User: My target is a polymerase beta nucleotidyltransferase domain-containing protein from Betaproteobacteria, possibly just one domain of it. Where does this antibody Fv sit on it?

Target: MINLDLLNELRRQIEILPIKTAYIFGSYATGTQTSDRDIDLLVITDDLSKIGAKAAFKPLGRKLNIKIDVLAISSAEFAAIDQTKEGFWSAVLKNAIPIKTE

Starting Fv: VH: QVQLVQSGAEVKKPGASVKVSCKGSGYNFEYYLVHWVRQAPGQRLEWIGEILPAFDYTKYNQKFKGRVTLTVDISASTAYMELSSLRSEDTAVYYCARMVYVEDGGGAFDIWGQGTLVTVSS VL: DVVMTQSPLSLPVTPGEPASISCRSSQSLLNGQGNNLLNWYLQKPGQSPQLLIYGASNRASGVPDRFSGSGSGTDFTLKISRVEAEDVGVYYCMQTLHKPYTFGQGTKVEIK

The two are predicted to dock like this:
């Protein structure tokens, strides 16, 4: 079950940042979360550091009283991931909810 | 041959720290989560946390909040679990395990390390 | 935390007889795709755990077909159609849907 208000808040925050592509993954993306308080976000960016990308979502996390766990990678890292069907990346991307795709 | 090989048994005093290593071989180490699980004598298995080697991704069981740190040395294909402020209740066999994702079943631990006994005694 | 409850906790068997182990979870283990994220492991004496069943009902590679898993949602069963001496050990169910991942208490299967 997707919370549309949460999804729209995430989209608004992403659109003001130099982020190329973003997905929700983990239990929220599979519809199995026990609460909306822990959100896993995959962010593809070449203009934010990994620390900077995580920091960019802390104000939104506080506003919404949720924890936003950001996994940030570069475009080059994203292009180079191995999507073998048993690996982490295949699992993440199979059920990921796109928020922004360029 | 896919395997995980752990460091040897450790004896520690209360209040100390321990760092257990887990070396993977025979597969692309950086593409799979490494999980840590422990088993105290006569107790059920208890999940500690997970780490993805190549990226800044870790998750921890809240029970170990602030006492456990998971790290990786990619060049050595080795994951580490450090547990600090040891208590006698931390006496257990500590396992690392590789998680694979299966089409009809989510994640599963298909390969386990041999286990590392950590004994905490005064 | 999702509580996993196994029964029985001790299961003495005669070789060649069937064995059945129950696992119940405090929450549904169905994901958004209708798959049950419930695994079974066997820990033989002096060894690390080994995967038997994933997704409630799928045998892992190399696991004999005398092992079968069934169930859905909150109620799961592992069956051994004919217990052999090599099947002794402690059987654990584990859920991987909700963090922290949690295990059942274990069911010790032994030859009587």
């Amino acid at each position: 079950m997707i919370n549309l208000d949460l999804l729209n808040e995430l989209r608004r925050q992403i659109e003001i940042l130099p982020i190329k592509t973003a997905y929700i993954f983990g239990s929220y993306a599979t519809g199995t979360q026990t609460s909306d308080r822990d959100i896993d976000l995959l962010v593809i960016t070449d203009d934010l550091s990994k620390i900077g990308a995580k920091a960019a979502f802390k104000p939104l996390g506080r506003k919404l009283n949720i924890k936003i766990d950001v996994l940030a990678i570069s475009s080059a890292e994203f292009a180079a991931i191995d999507q073998t069907k048993e690996g982490f990346w295949s699992a993440v991307l199979k059920n990921a909810i796109p928020i922004k795709t360029e | 041959q896919v395997q995980l090989v752990q460091s040897g048994a450790e004896v520690k005093k209360p209040g100390a720290s321990v760092k257990v290593s887990c070396k993977g071989s025979g597969y692309n180490f950086e593409y799979y989560l490494v999980h840590w699980v422990r088993q105290a004598p006569g107790q059920r298995l208890e999940w500690i946390g997970e780490i993805l080697p190549a990226f800044d991704y870790t998750k921890y069981n809240q029970k170990f909040k602030g006492r456990v740190t998971l790290t990786v040395d990619i060049s050595a294909s080795t994951a580490y679990m450090e547990l600090s402020s040891l208590r006698s209740e931390d006496t257990a066999v500590y396992y690392c395990a590789r998680m694979v994702y299966v089409e009809d079943g989510g994640g599963a631990f298909d390969i386990w390390g041999q286990g590392t006994l950590v004994t905490v005694s005064s | 935390d999702v509580v996993m409850t196994q029964s029985p906790l001790s299961l003495p068997v005669t070789p060649g007889e069937p064995a059945s182990i129950s696992c119940r979870s405090s929450q549904s283990l169905l994901n958004g795709q209708g798959n049950n994220l419930l695994n079974w492991y066997l820990q033989k004496p002096g060894q690390s755990p080994q995967l038997l069943i994933y997704g409630a009902s799928n045998r892992a590679s190399g696991v004999p077909d005398r092992f079968s898993g069934s169930g859905s949602g909150t109620d799961f069963t592992l069956k051994i159609s004919r217990v052999e001496a090599e099947d002794v050990g402690v059987y654990y169910c584990m859920q991987t849907l909700h963090k922290p991942y949690t295990f059942g208490q274990g069911t010790k299967v032994e030859i009587k």

Expert: Every binding verdict here rests on computed assessments of predicted structures, with nothing measured. Residues are numbered sequentially along each chain, and antibody residues carry VH or VL.

The VH loops cover a hydrophobic patch around target F25, L71, F88 and W89, with salt bridges to target D40, K54 and D69. The VL loops lie along the target stretch from T30 to T34 and also reach N95. Each mutant is compared with the parent, meaning the best design so far.

User: What happens with VH Y101N + VL N31L?

Expert: VH Y101, in CDR-H3, rests against target F88 and A91, and its backbone hydrogen-bonds to that of target E86. VL N31, in CDR-L1, only grazes target T32. Predicted affinity falls sharply, so the parent stays. The mutant has no reliable placement on the target. Losing the aromatic ring beside target F88 is a plausible cause, though the two mutations cannot be separated.

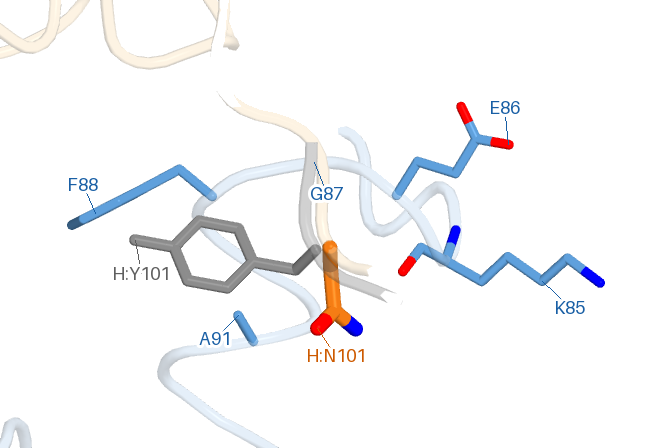
VH Y101N is laid onto the parent's pose near target E86, F88 and A91, with the old side chain gray, the new one orange and target residues blue. Dashes in these pictures mark polar contacts in a single prediction; the description keeps to bonds found in a majority of the models.

User: And VL G32N + VL L97G?

Expert: VL G32, in CDR-L1, makes faint contact with target T30 and T32, while VL L97, in CDR-L3, leans on target T32. This mutant ranks higher and becomes the parent. VL N32 hydrogen-bonds to the backbone of target A29 and T30 and fits against T30 and G31. The VL G97 backbone hydrogen-bonds to target T32. This stretch seems to suit close polar contacts, although either mutation could account for the gain.

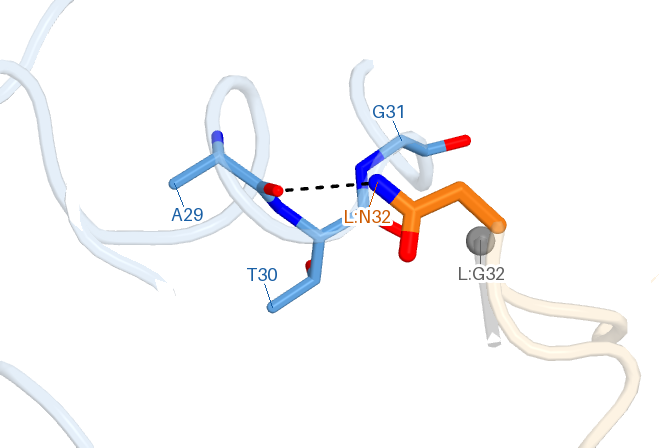
VL G32N is shown with target A29, T30 and G31.

User: How about VH Y57V + VH Y101L?

Expert: VH Y57, in CDR-H2, lies against target F25, L71 and F88, and VH Y101 meets target E86, F88 and A91. The pair is predicted to destabilize the complex severely and is dropped. The pose is too uncertain to read contacts from. Both replacements are hydrophobic, which suggests that at least one position needs more, perhaps a ring's broad, flat surface.

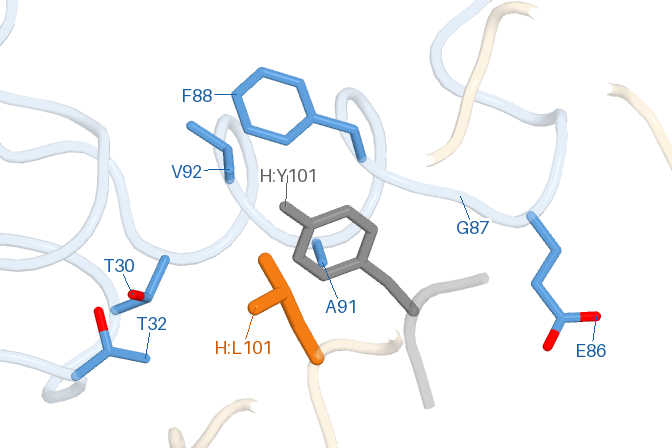
VH Y101L appears among target residues including E86, F88, A91 and V92.

User: What does VL N32Y + VL G97L do?

Expert: VL N32 hydrogen-bonds to the backbone of target A29 and T30, and VL G97 to target T32. The mutant underperforms in silico, leaving the parent in place. VL Y32 simply rests on target T30, and VL L97 hardly reaches target T32. The hydrogen bonds disappear at both positions, and the added bulk apparently does not compensate.

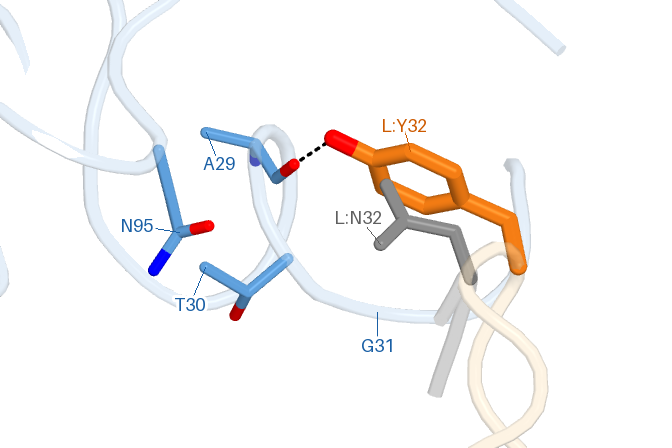
VL N32Y is drawn beside target A29, T30, G31 and N95.

User: What about VH Y31W alone?

Expert: VH Y31, in CDR-H1, touches target D82 and W89 and shares a backbone hydrogen bond with target F88. Predicted affinity is about unchanged, so tyrosine stays. Tryptophan keeps that bond and the contact with target W89 while trading D82 for I81, which VH F55 now touches too. The larger ring seems to rearrange contacts without net benefit.

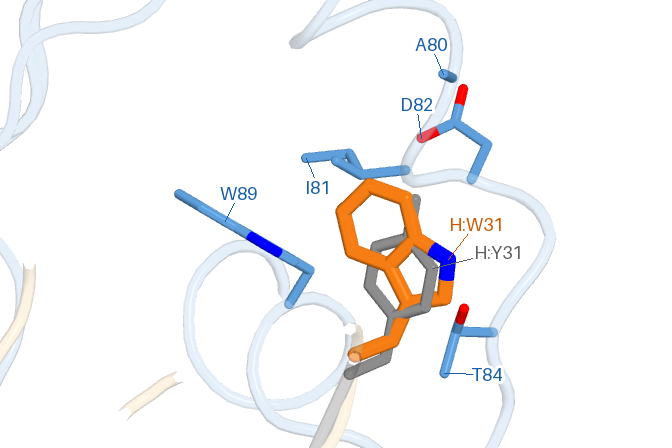
VH Y31W is shown near target I81, D82 and W89.

User: How does VH Y57L + VH Y101G fare?

Expert: Both tyrosines contact target F88, with VH Y57 also covering target F25 and L71, and VH Y101 target A91. This mutant ranks far lower and is set aside. No dependable pose emerges. Glycine removes the side chain and may loosen CDR-H3, while leucine offers less surface than tyrosine, so either could contribute.

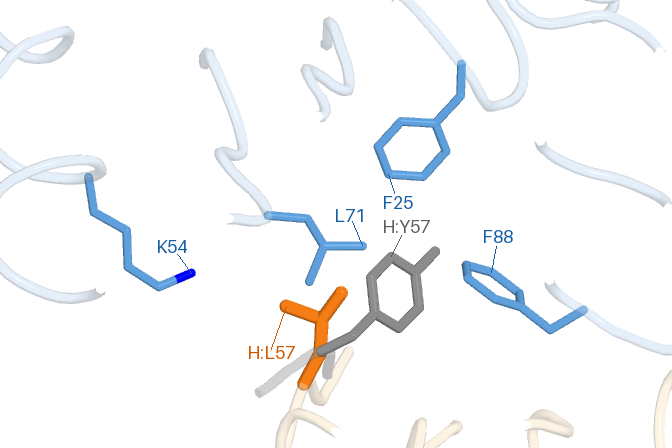
VH Y57L appears with target F25, K54, L71 and F88.

User: And VH Y57L + VH Y101D?

Expert: These replace the same tyrosines around target F88, including the one whose backbone bonds to target E86. The combination is expected to reduce affinity greatly, and the parent stands. Again the Fv cannot be placed with confidence. Aspartate would bring negative charge near target E86 and a hydrophobic surface, but uncharged replacements also fare badly, so ring loss is the simpler inference.

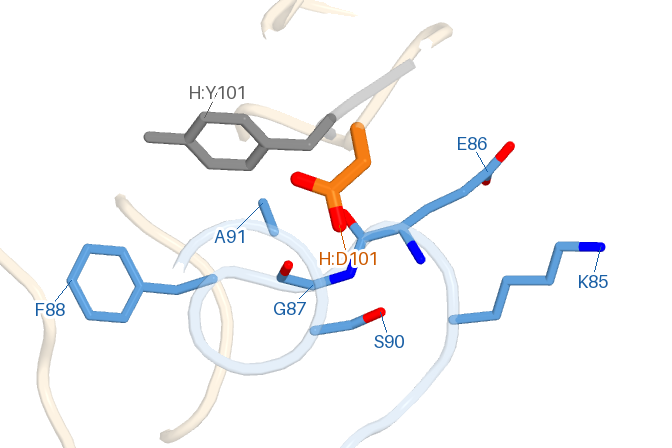
VH Y101D is overlaid on the parent's pose near target E86, F88 and A91.

User: What comes of VL N32H + VL G97F?

Expert: In the parent, VL N32 bonds to the backbone of target A29 and T30, and VL G97 to target T32. Predicted affinity falls, so neither mutation is kept. VL H32 bonds to the backbone of target G31 instead. VL F97 touches target T32 without a hydrogen bond, and neighboring VL H98 loses both its bond and its packing there. A bulky ring may crowd CDR-L3, though the shifted CDR-L1 bonding could matter too.

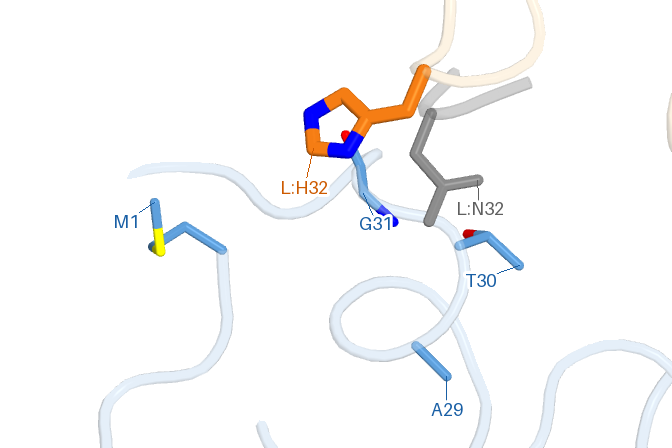
VL N32H is drawn with target M1, A29, T30 and G31.

User: What about VH K59N + VL N32T?

Expert: VH K59, in CDR-H2, forms salt bridges with target D40 and D69, while VL N32 engages the backbone of target A29 and T30. The mutant underperforms badly in silico and is discarded. It yields no trustworthy pose. Neutral asparagine cannot form those salt bridges, and threonine may be too short for the backbone bonds, so both regions may suffer.

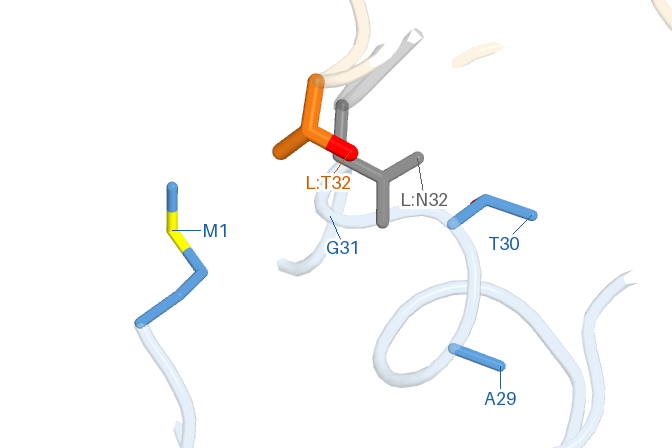
VL N32T is laid onto the parent's pose beside target A29, T30 and G31.

User: How does VH E30K + VL H98F compare?

Expert: VH E30, in CDR-H1, has no persistent target contact. VL H98, in CDR-L3, touches target T32 and T34 and hydrogen-bonds to the T32 backbone. The pair is predicted to stabilize the complex, and both mutations pass into the parent. VL F98 gives up the hydrogen bond but spans target T32, Q33 and T34. VH K30 still makes no lasting contact, and VH F55 loses touch with target I73. Broader packing by phenylalanine may explain the gain, but a longer-range effect of the charge reversal is also possible.

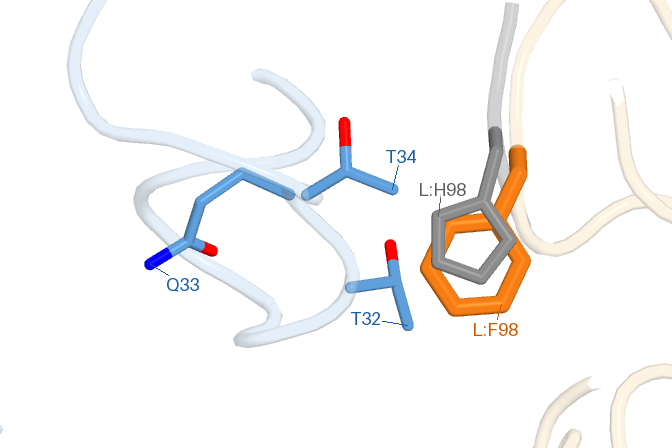
VL H98F is shown alongside target T32, Q33 and T34.

User: And VL G97R + VL F98Y?

Expert: The VL G97 backbone bonds to target T32, and VL F98 covers target T32 through T34. This mutant ranks lower, so the parent holds. VL R97 touches target T32 without the bond, and VL Y98 misses target Q33. Elsewhere VH F55 regains target I73, but VH Y31 loses target I81, and hydrogen bonds vanish from VH N28 to target D82 and from VL N32 to target A29. The larger side chains may disturb how the Fv sits.

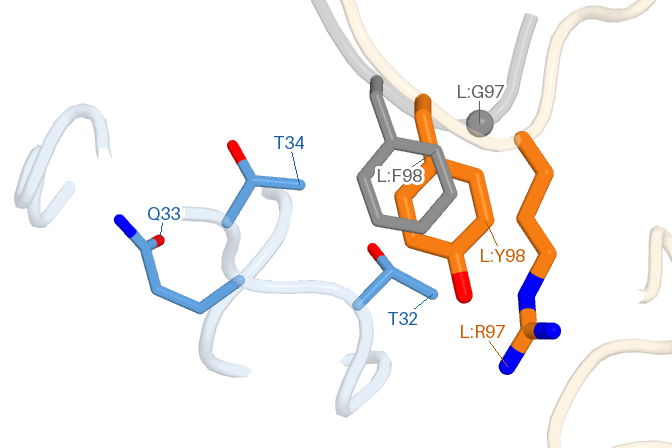
VL G97R + VL F98Y appears with target T32, Q33 and T34.

User: What does VL G97N do by itself?

Expert: It adds a side chain where glycine offers just a backbone hydrogen bond to target T32. The mutation is expected to reduce affinity and is left out. Asparagine keeps the bond and adds contact with target T32, so the contacts do not explain the drop. Since mutants carrying leucine, phenylalanine or arginine here also trail, glycine may allow a loop shape or close approach that side chains hinder.

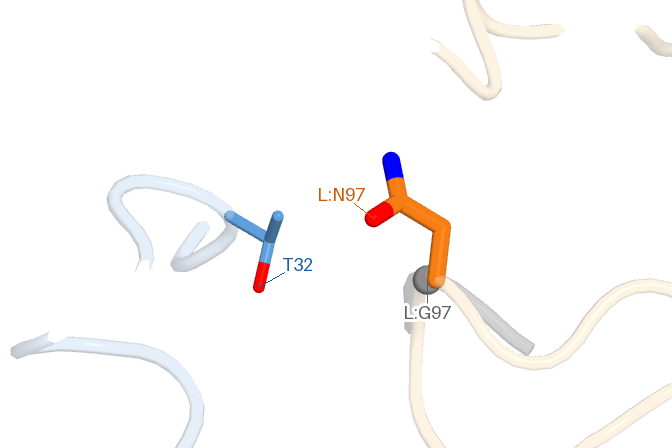
VL G97N is drawn next to target T32.

User: How about VH Y31K?

Expert: In this parent, VH Y31 contacts target I81, D82 and W89, besides its backbone bond to target F88. The mutant ranks about level, and the parent is retained. Lysine keeps that bond and lies along target D82 and T84 without a salt bridge. VH Y32 gains target E86 and VH F55 gains target I73, while VH V100 loses target E86 and VH N28 loses its bond to target D82. These changes plausibly cancel.

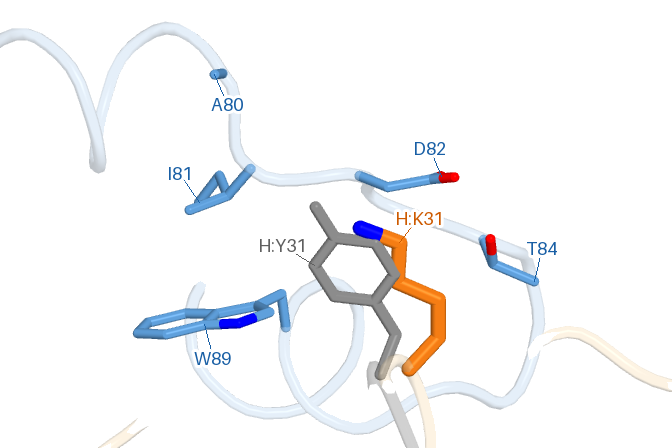
VH Y31K is shown near target I81, D82, T84 and W89.

User: And VH Y31S?

Expert: This takes the same ring away from target I81, D82 and W89. Predicted affinity rises, making this mutant the parent. Serine hydrogen-bonds to target D82 and preserves the backbone bond to target F88. VH F55 picks up target I73, while VH V100 eases away from target E86. Tyrosine, tryptophan and lysine perform alike, so the likely advantage is a short hydroxyl side chain well placed for the aspartate.

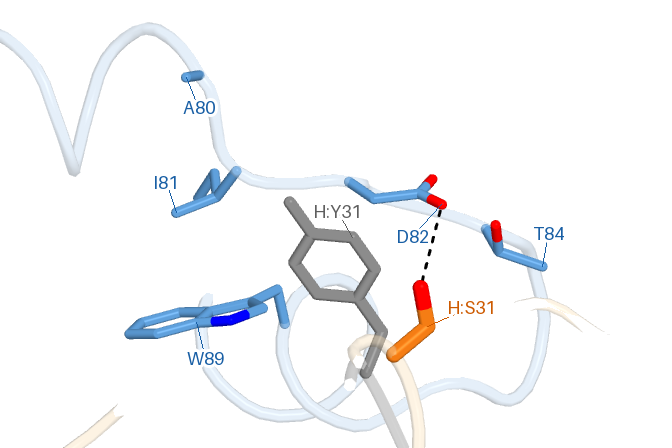
VH Y31S appears beside target I81, D82, T84 and W89.

User: What happens with VH F55Y?

Expert: VH F55, in CDR-H2, sits against target I73 and W89. The mutant roughly matches the parent in silico, so phenylalanine remains. Tyrosine makes the same contacts, suggesting that the ring does the work and the hydroxyl adds little.

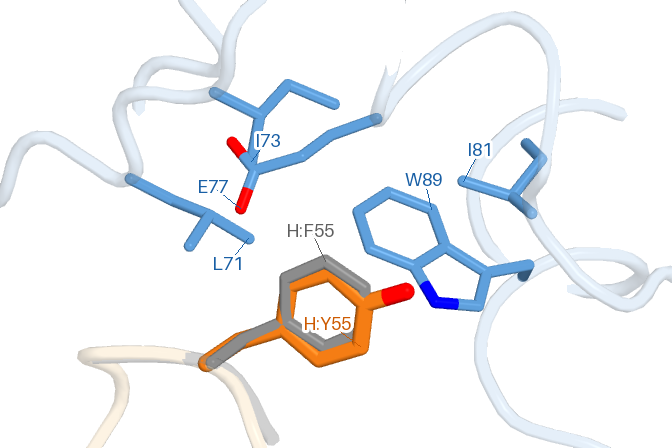
VH F55Y is drawn with target L71, I73, E77, I81 and W89.

User: What about VH Y32W + VH V100N?

Expert: VH Y32, in CDR-H1, rests on target T84 and G87, while VH V100, in CDR-H3, skims target E86. The pair is predicted to destabilize the complex strongly and is not adopted. VH W32 contacts target E86 and G87, VH N100 has no stable partner, and the pose shifts. New contacts link VH F55, D56 and V102 to target L71, K54 and A91, respectively. However, VH N28 and S31 lose their hydrogen bonds to target D82, and VH Y101 loses its backbone bond to target E86. Those losses probably outweigh the gains, and either mutation could drive the shift.

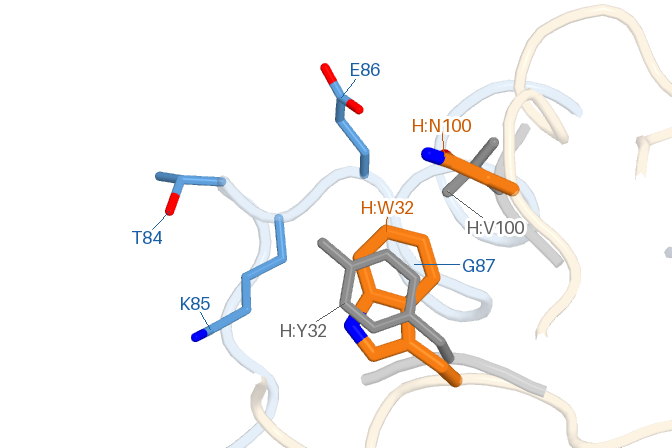
VH Y32W + VH V100N is shown with target T84, K85, E86 and G87.

User: Which design ranks highest overall?

Expert: It is VH E30K + VH Y31S + VL G32N + VL L97G + VL H98F. Its predicted affinity is far above that of the start, and its interface is modelled with confidence.

Sequence: VH: QVQLVQSGAEVKKPGASVKVSCKGSGYNFKSYLVHWVRQAPGQRLEWIGEILPAFDYTKYNQKFKGRVTLTVDISASTAYMELSSLRSEDTAVYYCARMVYVEDGGGAFDIWGQGTLVTVSS VL: DVVMTQSPLSLPVTPGEPASISCRSSQSLLNNQGNNLLNWYLQKPGQSPQLLIYGASNRASGVPDRFSGSGSGTDFTLKISRVEAEDVGVYYCMQTGFKPYTFGQGTKVEIK

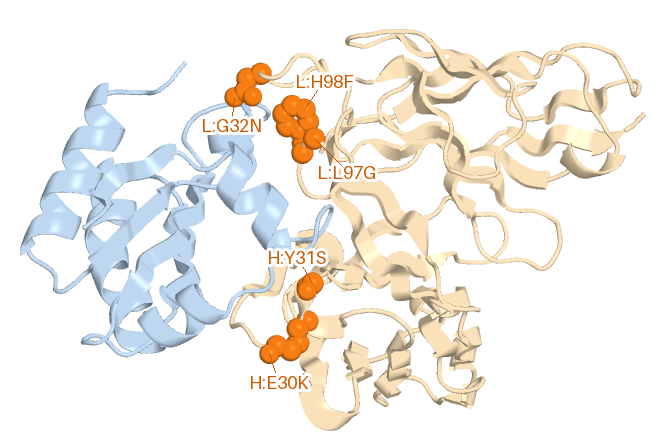
The whole final complex shows the target in pale blue and the Fv in pale orange, with side chains that differ from the start as orange spheres.

User: What does this target want from a binder?

Expert: The predictions favor hydrophobic cover around target F88 and W89: tyrosines at VH 57 and 101, leucines at VH 33 and 52, and phenylalanine or tyrosine at VH 55. Complementary charges flank it, with VH K59 meeting target D40 and D69, and VH D56 meeting target K54.

At the edges they favor compact hydrogen-bonding residues: VH S31 and N28 for target D82, and VL N32 for the backbone of target A29 and T30. VL Q33 reaches target N95. Along target T32 to T34, glycine at VL 97 beside phenylalanine at VL 98 fares best. Only VH S31 and VL G97 show an advantage in single-mutation comparisons, while the rest is inferred from paired mutations or modelled contacts.

The predictions disfavor stripping the rings around target F88, adding a side chain at VL 97, and the pairs that replace VH K59, VL N32, or VH Y32 and V100.